Researcher: The target is a DUF5666 domain-containing protein from Bacteria candidate phyla.

Target sequence: MTNTDKWEKVEMAPTWDFEESSEMIGTFIITEDKVGPNESKMHTFDVEGSIFGVWGNTVLDDRLKQVQPGDKAKIVYVGLEKSEKSGREYKNFEVYRSKKIGKSDES

Starting nanobody, numbered sequentially along the chain: QVQLVETGGGLVQPGGSLRLSCTASGFSLGVSLTTWYRQAPGKQRELVAVINNRNGKTNYTDSVRGRFTISRDNTKNMVYLQMNSLKPEDTAVYYCNVFNNKSWGQGTQVTVSS

Predicted complex (target, then binder):
């Protein structure tokens, strides 16, 4: 009876491990809201033909607002930082967007 | 292994419309992201649109937003790309793909010319 059913493996995209590699370069595809038990955003990128998810936080979500689908972006994890006002630790990121008009140096 | 078939391309005048279809065999599109890419002669393959078939969320590149609509019919295991207000720069071979599949289909040619 079970052999008449077709079963498909359900896969989730791996997430980028910024502790292993602090820099990710990829083409932005889509952001999905309320993912996982913490209802975080998940930003999905095409990294050299492989799909990776990047978990959001307030800082990263805000900086990614200027990245459009199809844009090549670089995300750099800069570390844990402490808010001067609240004292809370947060993961801080830098985000760069590639321009398509000639080659540019990154800073 | 996923097998993808793109259909619906053709020759159309500027301002016209076409509806592309993406069919997968041996795999349910309903559990994946489905993307449309296109490649014009002498250019790199570029993203056009994406749909998460599970929840229906979509995204588009700026060059097609407002003109193209990606949609799904999970009962037919199909994803569509409705292309309106077509321009000569939309001329390309269009490909669909699914999450992490590295085997591209043959694509479907869209030609927009007067």
């Amino acid at each position: 009876m079970t052999n008449t059913d077709k079963w498909e493996k359900v896969e989730m995209a791996p997430t980028w491990d910024f502790e292993e590699s602090s820099e990710m370069i990829g083409t932005f595809i889509i952001t999905e809201d309320k993912v996982g038990p913490n209802e975080s955003k998940m930003h999905t990128f095409d990294v050299e033909g492989s799909i990776f998810g990047v978990w959001g936080n307030t800082v990263l979500d805000d900086r990614l607002k200027q990245v459009q689908p199809g844009d090549k972006a670089k995300i750099v994890y800069v570390g844990l930082e402490k808010s001067e006002k609240s004292g809370r630790e947060y993961k801080n990121f830098e985000v760069y967007r590639s321009k398509k008009i000639g080659k540019s140096d990154e800073s | 292994q996923v097998q993808l078939v793109e259909t619906g391309g053709g020759l159309v005048q500027p301002g016209g419309s076409l509806r592309l279809s993406c069919t997968a065999s041996g795999f349910s599109l309903g559990v994946s992201l489905t993307t449309w890419y296109r490649q014009a002669p002498g250019k790199q393959r570029e993203l056009v649109a994406v749909i998460n078939n599970r929840n229906g969320k979509t995204n588009y590149t700026d060059s097609v937003r407002g003109r193209f609509t990606i949609s799904r019919d999970n009962t037919k295991n199909m994803v569509y790309l409705q292309m309106n207000s077509l321009k000569p720069e939309d001329t390309a071979v269009y490909y669909c793909n699914v999450f992490n599949n590295k085997s591209w289909g043959q694509g479907t040619q869209v030609t927009v010319s007067s």

Modeller: All structures and shifts in binding here are computed, and none has been checked by measurement.

Researcher: The first step is N52L/N59H/N100T. In the binder's CDR2, N52 hydrogen-bonds to target E32, while N59 bonds to the backbone of target I29 and rests against I30 and P69. N100, in CDR3, bonds to the backbone of target I51.

Modeller: Predicted affinity falls sharply, and the variant has no reliable placement on the target. Leucine cannot keep the bond to E32, but any of these replacements could be responsible. The starting design remains the parent.

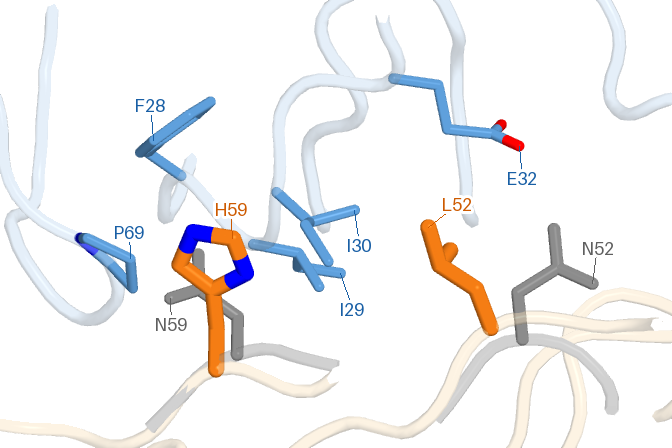
N59H and N52L near target I29, I30, E32 and P69, with old side chains gray, new ones orange and target residues blue. These views use one predicted model apiece and draw its polar contacts as dashes; the discussion ignores those that don't recur across predictions.

Researcher: What about G26L/S28K/N59S? Binder G26 and S28, in CDR1, have no lasting target contact, whereas N59 holds the target's I29 backbone.

Modeller: Computed binding goes down, and the pose is uncertain. Serine may be too short to reach that backbone, though the CDR1 replacements could also matter.

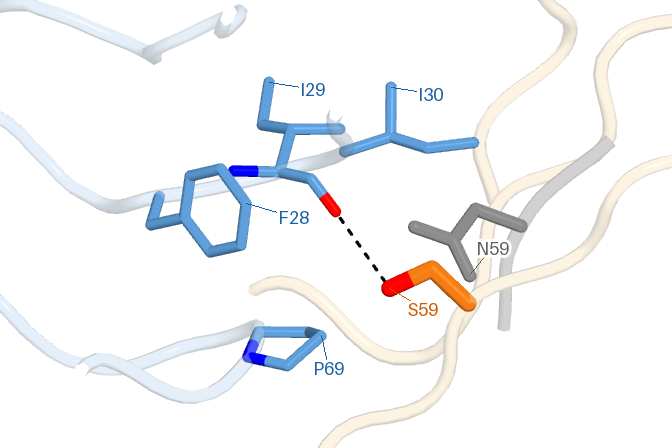
N59S beside target I29, I30 and P69.

Researcher: G26N/N52K/N59V changes the free G26 along with the asparagines bonded to target E32 and I29.

Modeller: This is expected to be a much weaker binder, with no dependable pose. Lysine might in principle pair with E32, but valine has no side-chain group for hydrogen bonding. Their effects cannot be separated.

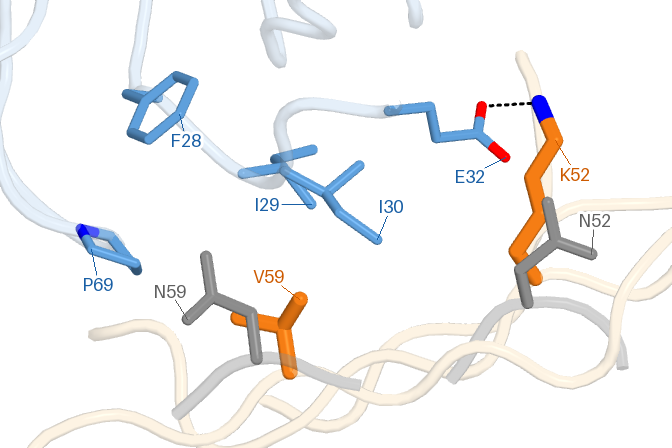
N59V and N52K near target I29, I30 and E32.

Researcher: And G26Y/V50A/N59K? Binder G26 makes no steady contact, V50 in CDR2 lies against target I29 and I30, and N59 touches the same pair.

Modeller: The set is predicted to be very damaging and gives no trustworthy complex. Alanine would cover less of those isoleucines, and lysine would bring charge near them, so either could contribute.

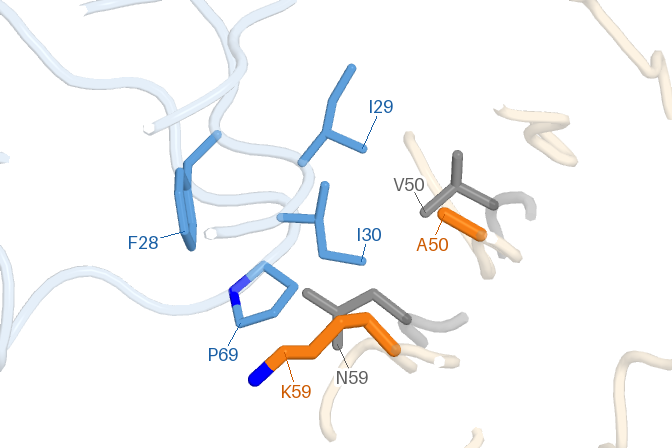
N59K and V50A by target I29, I30 and P69.

Researcher: Take N59Y alone, replacing the side chain that bonds to target I29 and fits against I30 and P69.

Modeller: Predicted affinity falls steeply, and the binder finds no convincing position. Here the effect belongs to position 59. I infer that the site suits a compact amide able to bond to the backbone, which also fits the earlier losses.

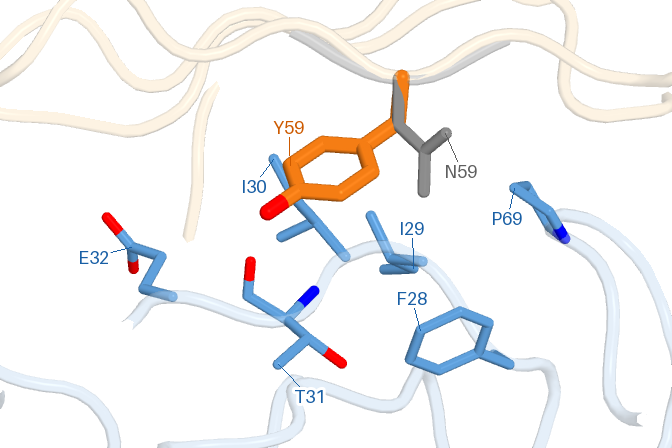
N59Y laid onto the earlier design's pose, with target I29, I30, E32 and P69.

Researcher: Next is N52G/N59K/F99L. Besides the binder's links to target E32 and I29, it alters CDR3's F99, which touches target E11, M12, A13 and I51.

Modeller: Computed binding goes down, without a reliable pose. Losing N59 could be enough, so this says little about glycine or leucine.

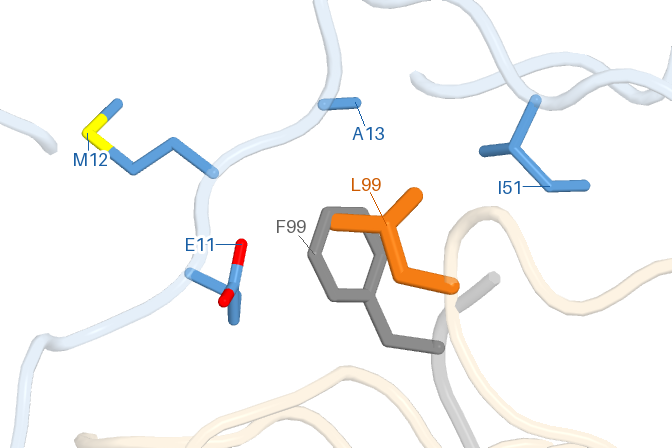
F99L near target E11, M12, A13 and I51.

Researcher: How does K57Y/N59Y/F99I fare? K57, in CDR2, lies along target I30 and E32, N59 bonds to target I29, and F99 spans target E11 to A13 and I51.

Modeller: It is expected to be a far weaker binder, and its placement is unresolved. N59Y had that effect alone, so the other replacements show no sign of rescuing it.

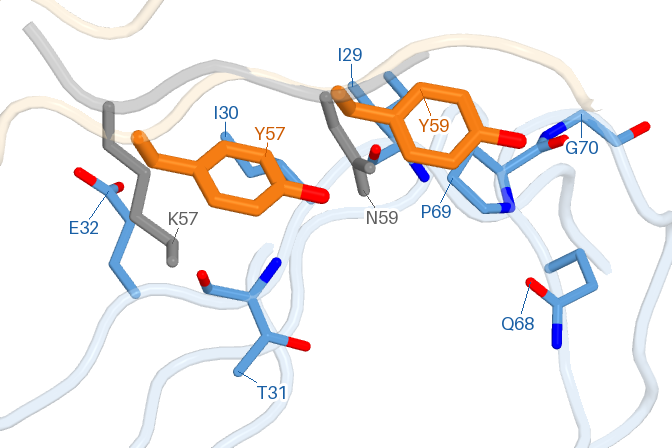
N59Y and K57Y laid onto the earlier design's pose, near target I29, I30, E32 and P69.

Researcher: Consider S28Y/N52Y/K57Y. Binder S28 has no stable partner, while N52 and K57 both meet target E32.

Modeller: Predicted affinity falls a long way, and no pose is credible even with N59 intact. The rings at 52 and 57 may crowd the target around E32, though neither is isolated.

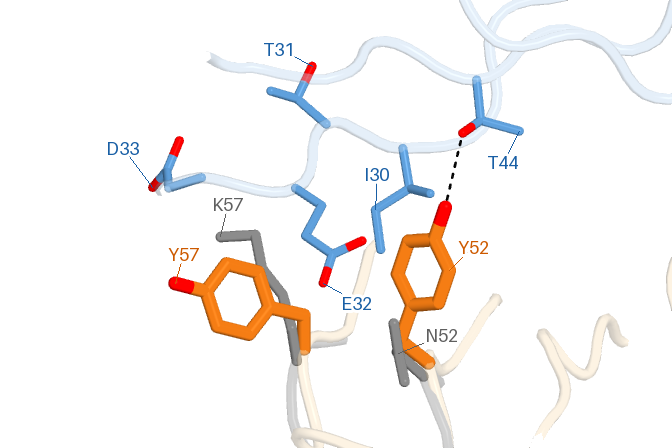
K57Y and N52Y near target I30, E32 and D33.

Researcher: Now G30S/S32Y/N52S. The binder's CDR1 residues G30 and S32 make no steady contact, and N52 bonds to target E32.

Modeller: This is predicted to be advantageous and becomes the parent. Binder S52 keeps the bond to E32, Y32 reaches target E11, and S30 stays unengaged. Binder R54 gains a salt bridge with E32, while F99 loses target M12. A small hydroxyl may preserve the bond while leaving room for R54, and the tyrosine adds surface, but the gain belongs to the set.

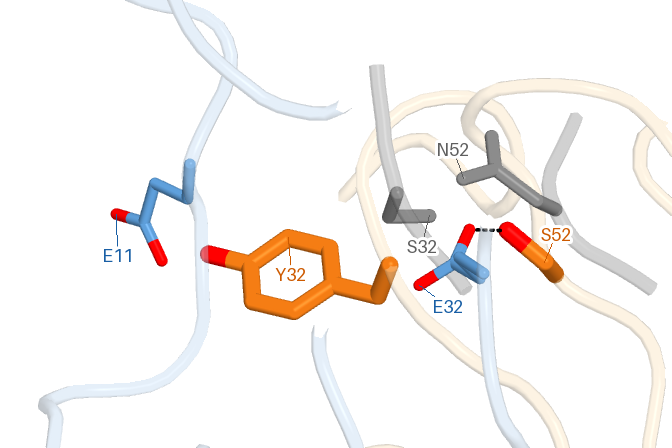
S32Y and N52S with target E11 and E32.

Researcher: From that parent comes Y32N/V50E/T58I. Binder Y32 touches target E11, V50 covers target I29 and I30, and T58 in CDR2 only grazes I30.

Modeller: Computed binding goes down heavily, with no secure pose. Burying glutamate against isoleucines is probably costly, and losing the tyrosine ring may add to that.

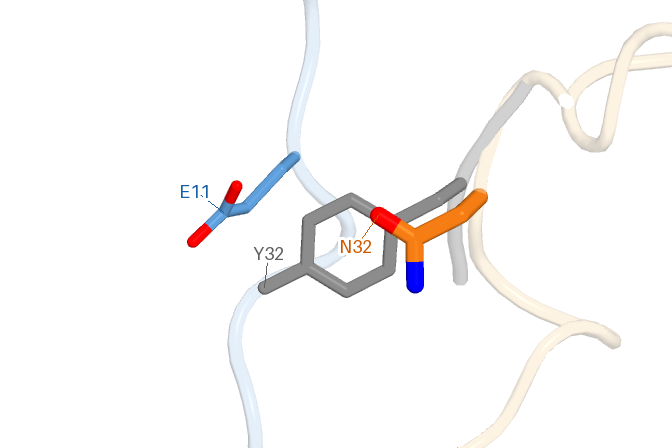
Y32N laid onto the earlier design's pose, beside target E11.

Researcher: What of N55R? In the parent, this CDR2 asparagine just brushes target E32.

Modeller: It is predicted to be tolerated, with essentially no change, and is not carried forward. R55 bonds to the backbone of target D33, binder R54 leans on E32, and F99 regains target M12. The contacts don't explain the absence of a gain.

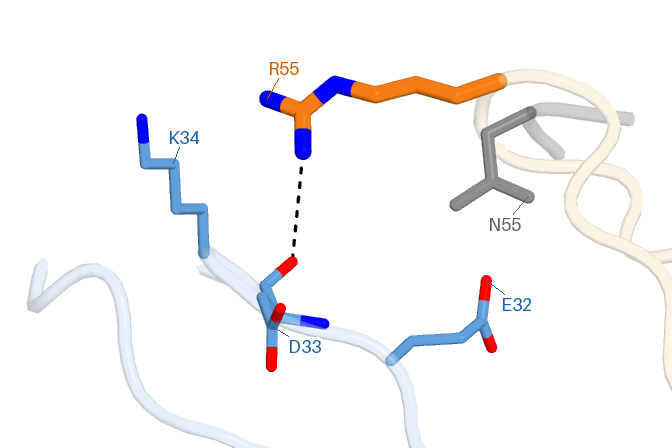
N55R near target E32, D33 and K34.

Researcher: Then Y32R/V50F/F99H. Binder Y32 meets target E11, V50 sits on target I29 and I30, and F99 touches target E11, A13 and I51.

Modeller: Predicted affinity falls greatly, leaving the pose in doubt. Phenylalanine could be too bulky for the valine's space, although the other replacements may share the responsibility.

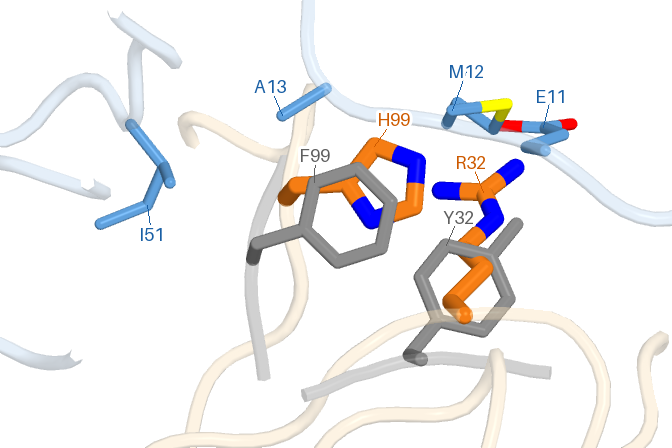
F99H and Y32R near target E11, M12, A13 and I51.

Researcher: And F99D alone, replacing the ring against target E11, A13 and I51?

Modeller: Computed binding holds about level, so the parent stays. The pose shifts: D99 touches target M12, binder Y32 moves from target E11 to V10, and binder S52 and R54 settle against target E32. The ring seems dispensable, perhaps because the binder can rearrange.

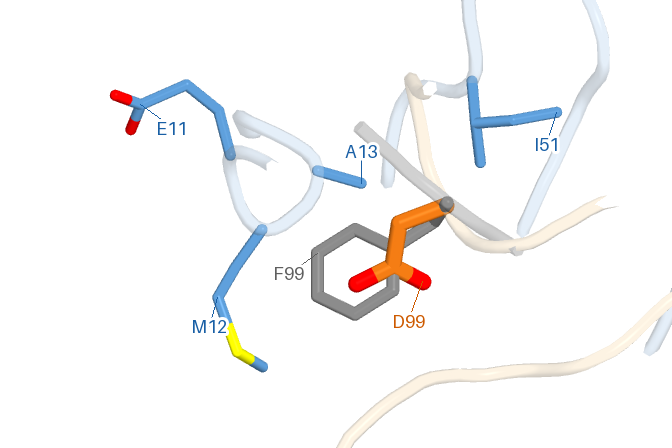
F99D with the old binder laid onto the new pose, near target E11, M12, A13 and I51.

Researcher: V50M lengthens the binder side chain resting on target I29 and I30.

Modeller: That alone is predicted to be severely damaging, and no reliable complex emerges. Methionine is also hydrophobic, so shape probably matters. A snug site for valine would fit the losses in the sets containing alanine, glutamate and phenylalanine too.

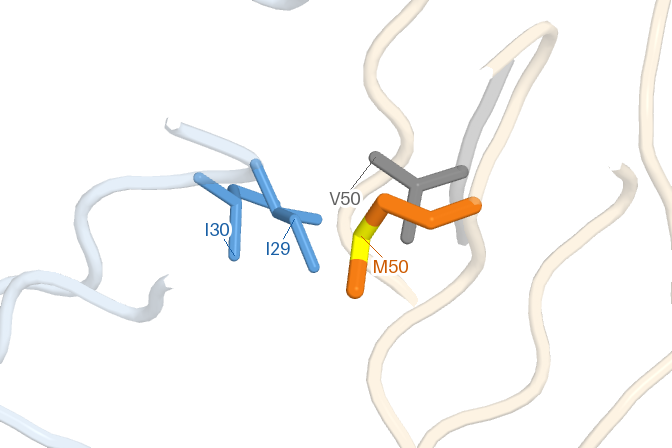
V50M beside target I29 and I30.

Researcher: What does N100S do? In the current parent, binder N100 no longer has a steady target contact.

Modeller: Predicted affinity rises, and this is the new parent. S100 has no steady contact either, but binder F99 gains target D46 and G49, and R54 lies closer against target E32. The effect looks indirect, with the smaller side chain perhaps letting CDR3 settle differently.

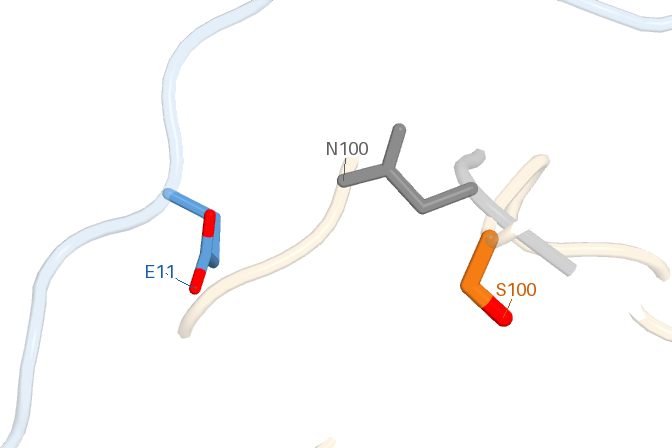
N100S with target E11.

Researcher: Next, R54N/N55H/K57Y in CDR2. R54 forms a salt bridge with target E32 and touches V35, and N55 skims E32. K57 now contacts target I30, bonds to the T31 backbone and forms a salt bridge with D33.

Modeller: This is expected to be a weaker binder. N54 and H55 only graze the target around D33 and K34, while Y57 rests on E32 and D33. Binder L47 and S52 gain contact, but F99 loses target G49. Giving up both positive charges beside this acidic stretch probably contributes.

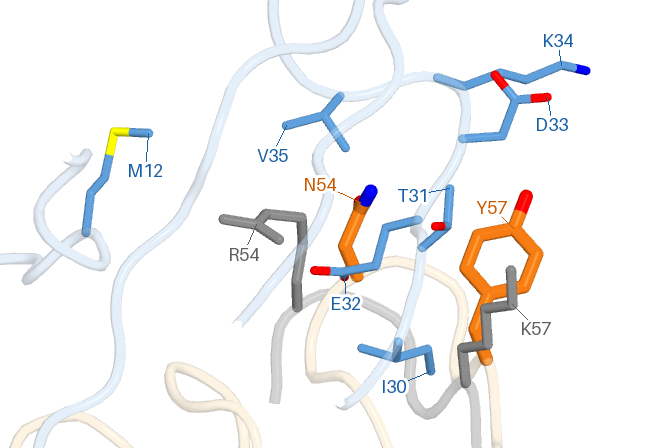
K57Y and R54N near target T31, E32, D33 and V35.

Researcher: How about N53R/R54Y/K57Q? N53, also in CDR2, lightly touches target E11, while R54 and K57 pair with target E32 and D33.

Modeller: Computed binding goes down a great deal. R53 only brushes target E11 and M12, Y54 touches V35, and Q57 bonds to the T31 and D33 backbone. Binder L47 and S52 again gain contact, while F99 loses target D46 and G49. Neutral hydrogen bonds may not make up for the lost salt bridges, though that does not explain the larger drop.

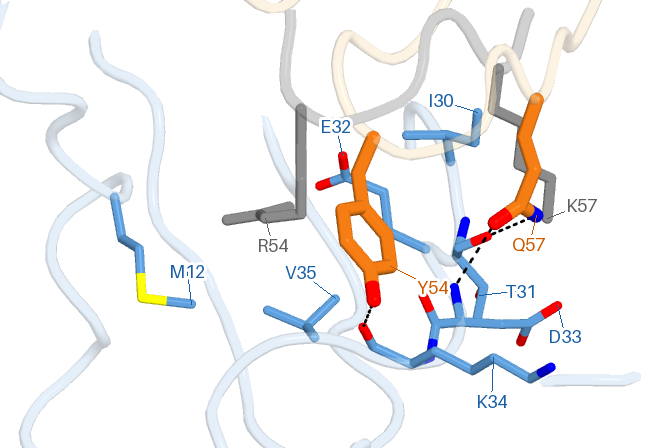
K57Q and R54Y near target T31, E32, D33 and V35.

Researcher: And L29R/R54F/F99D? Binder L29, in CDR1, has no lasting contact, R54 meets target E32 and V35, and F99 lies against target D46, G49, S50 and I51.

Modeller: Predicted affinity rises, and all these replacements are carried forward. F54 rests on target M12, D99 keeps I51, and R29 grazes target E8 and E11. Binder Y32 gains target A13 and now touches and hydrogen-bonds to E32. Hydrophobic contact and the tyrosine's bond may offset the lost R54 salt bridge, but no single replacement can be credited. Since that bridge can go, K57 may be the more important loss in the previous two steps.

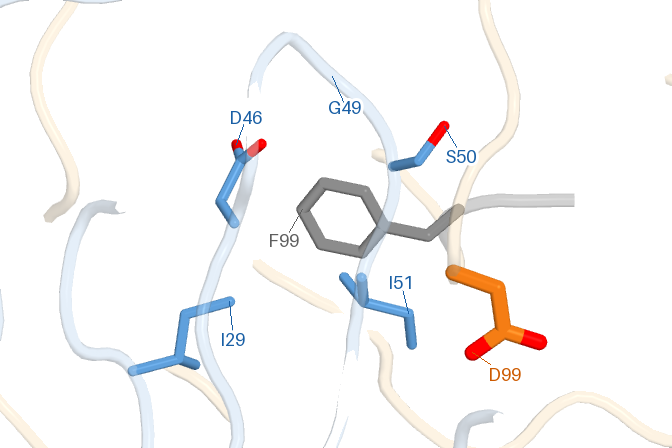
F99D near target D46, G49, S50 and I51.

Researcher: Which design is best overall?

Modeller: That one, carrying L29R/G30S/S32Y/N52S/R54F/F99D/N100S. It has a confidently modelled interface and is expected to be a much stronger binder than the start.

Final sequence: QVQLVETGGGLVQPGGSLRLSCTASGFSRSVYLTTWYRQAPGKQRELVAVISNFNGKTNYTDSVRGRFTISRDNTKNMVYLQMNSLKPEDTAVYYCNVDSNKSWGQGTQVTVSS

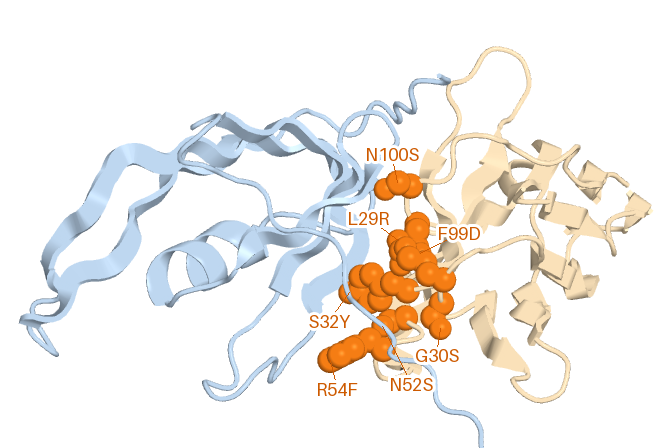
The whole final complex, with the target pale blue, the binder pale orange and side chains that differ from the start as orange spheres.

Researcher: So what does this target want from a binder?

Modeller: The predictions favor a close fit on target I29, I30 and P69, with valine at binder 50 and asparagine at 59 bonding to the backbone. Binder L33 and framework L47 add hydrophobic contact around them.

For target E32 and D33, they favor hydrogen-bond donors, namely binder Y32, S52 and N55, together with a positive K57. Target M12 accepts the rings of binder Y32 and F54, while binder S30 bonds to target E8. In CDR3, position 99 need not be aromatic, and a small serine at 100 bonds to the target's I51 backbone in the final model.

The clearest things to avoid are longer or bulkier side chains at binder 50 and 59. Large residues at 52 and removal of K57 also look unfavorable, though that evidence comes only from combined replacements.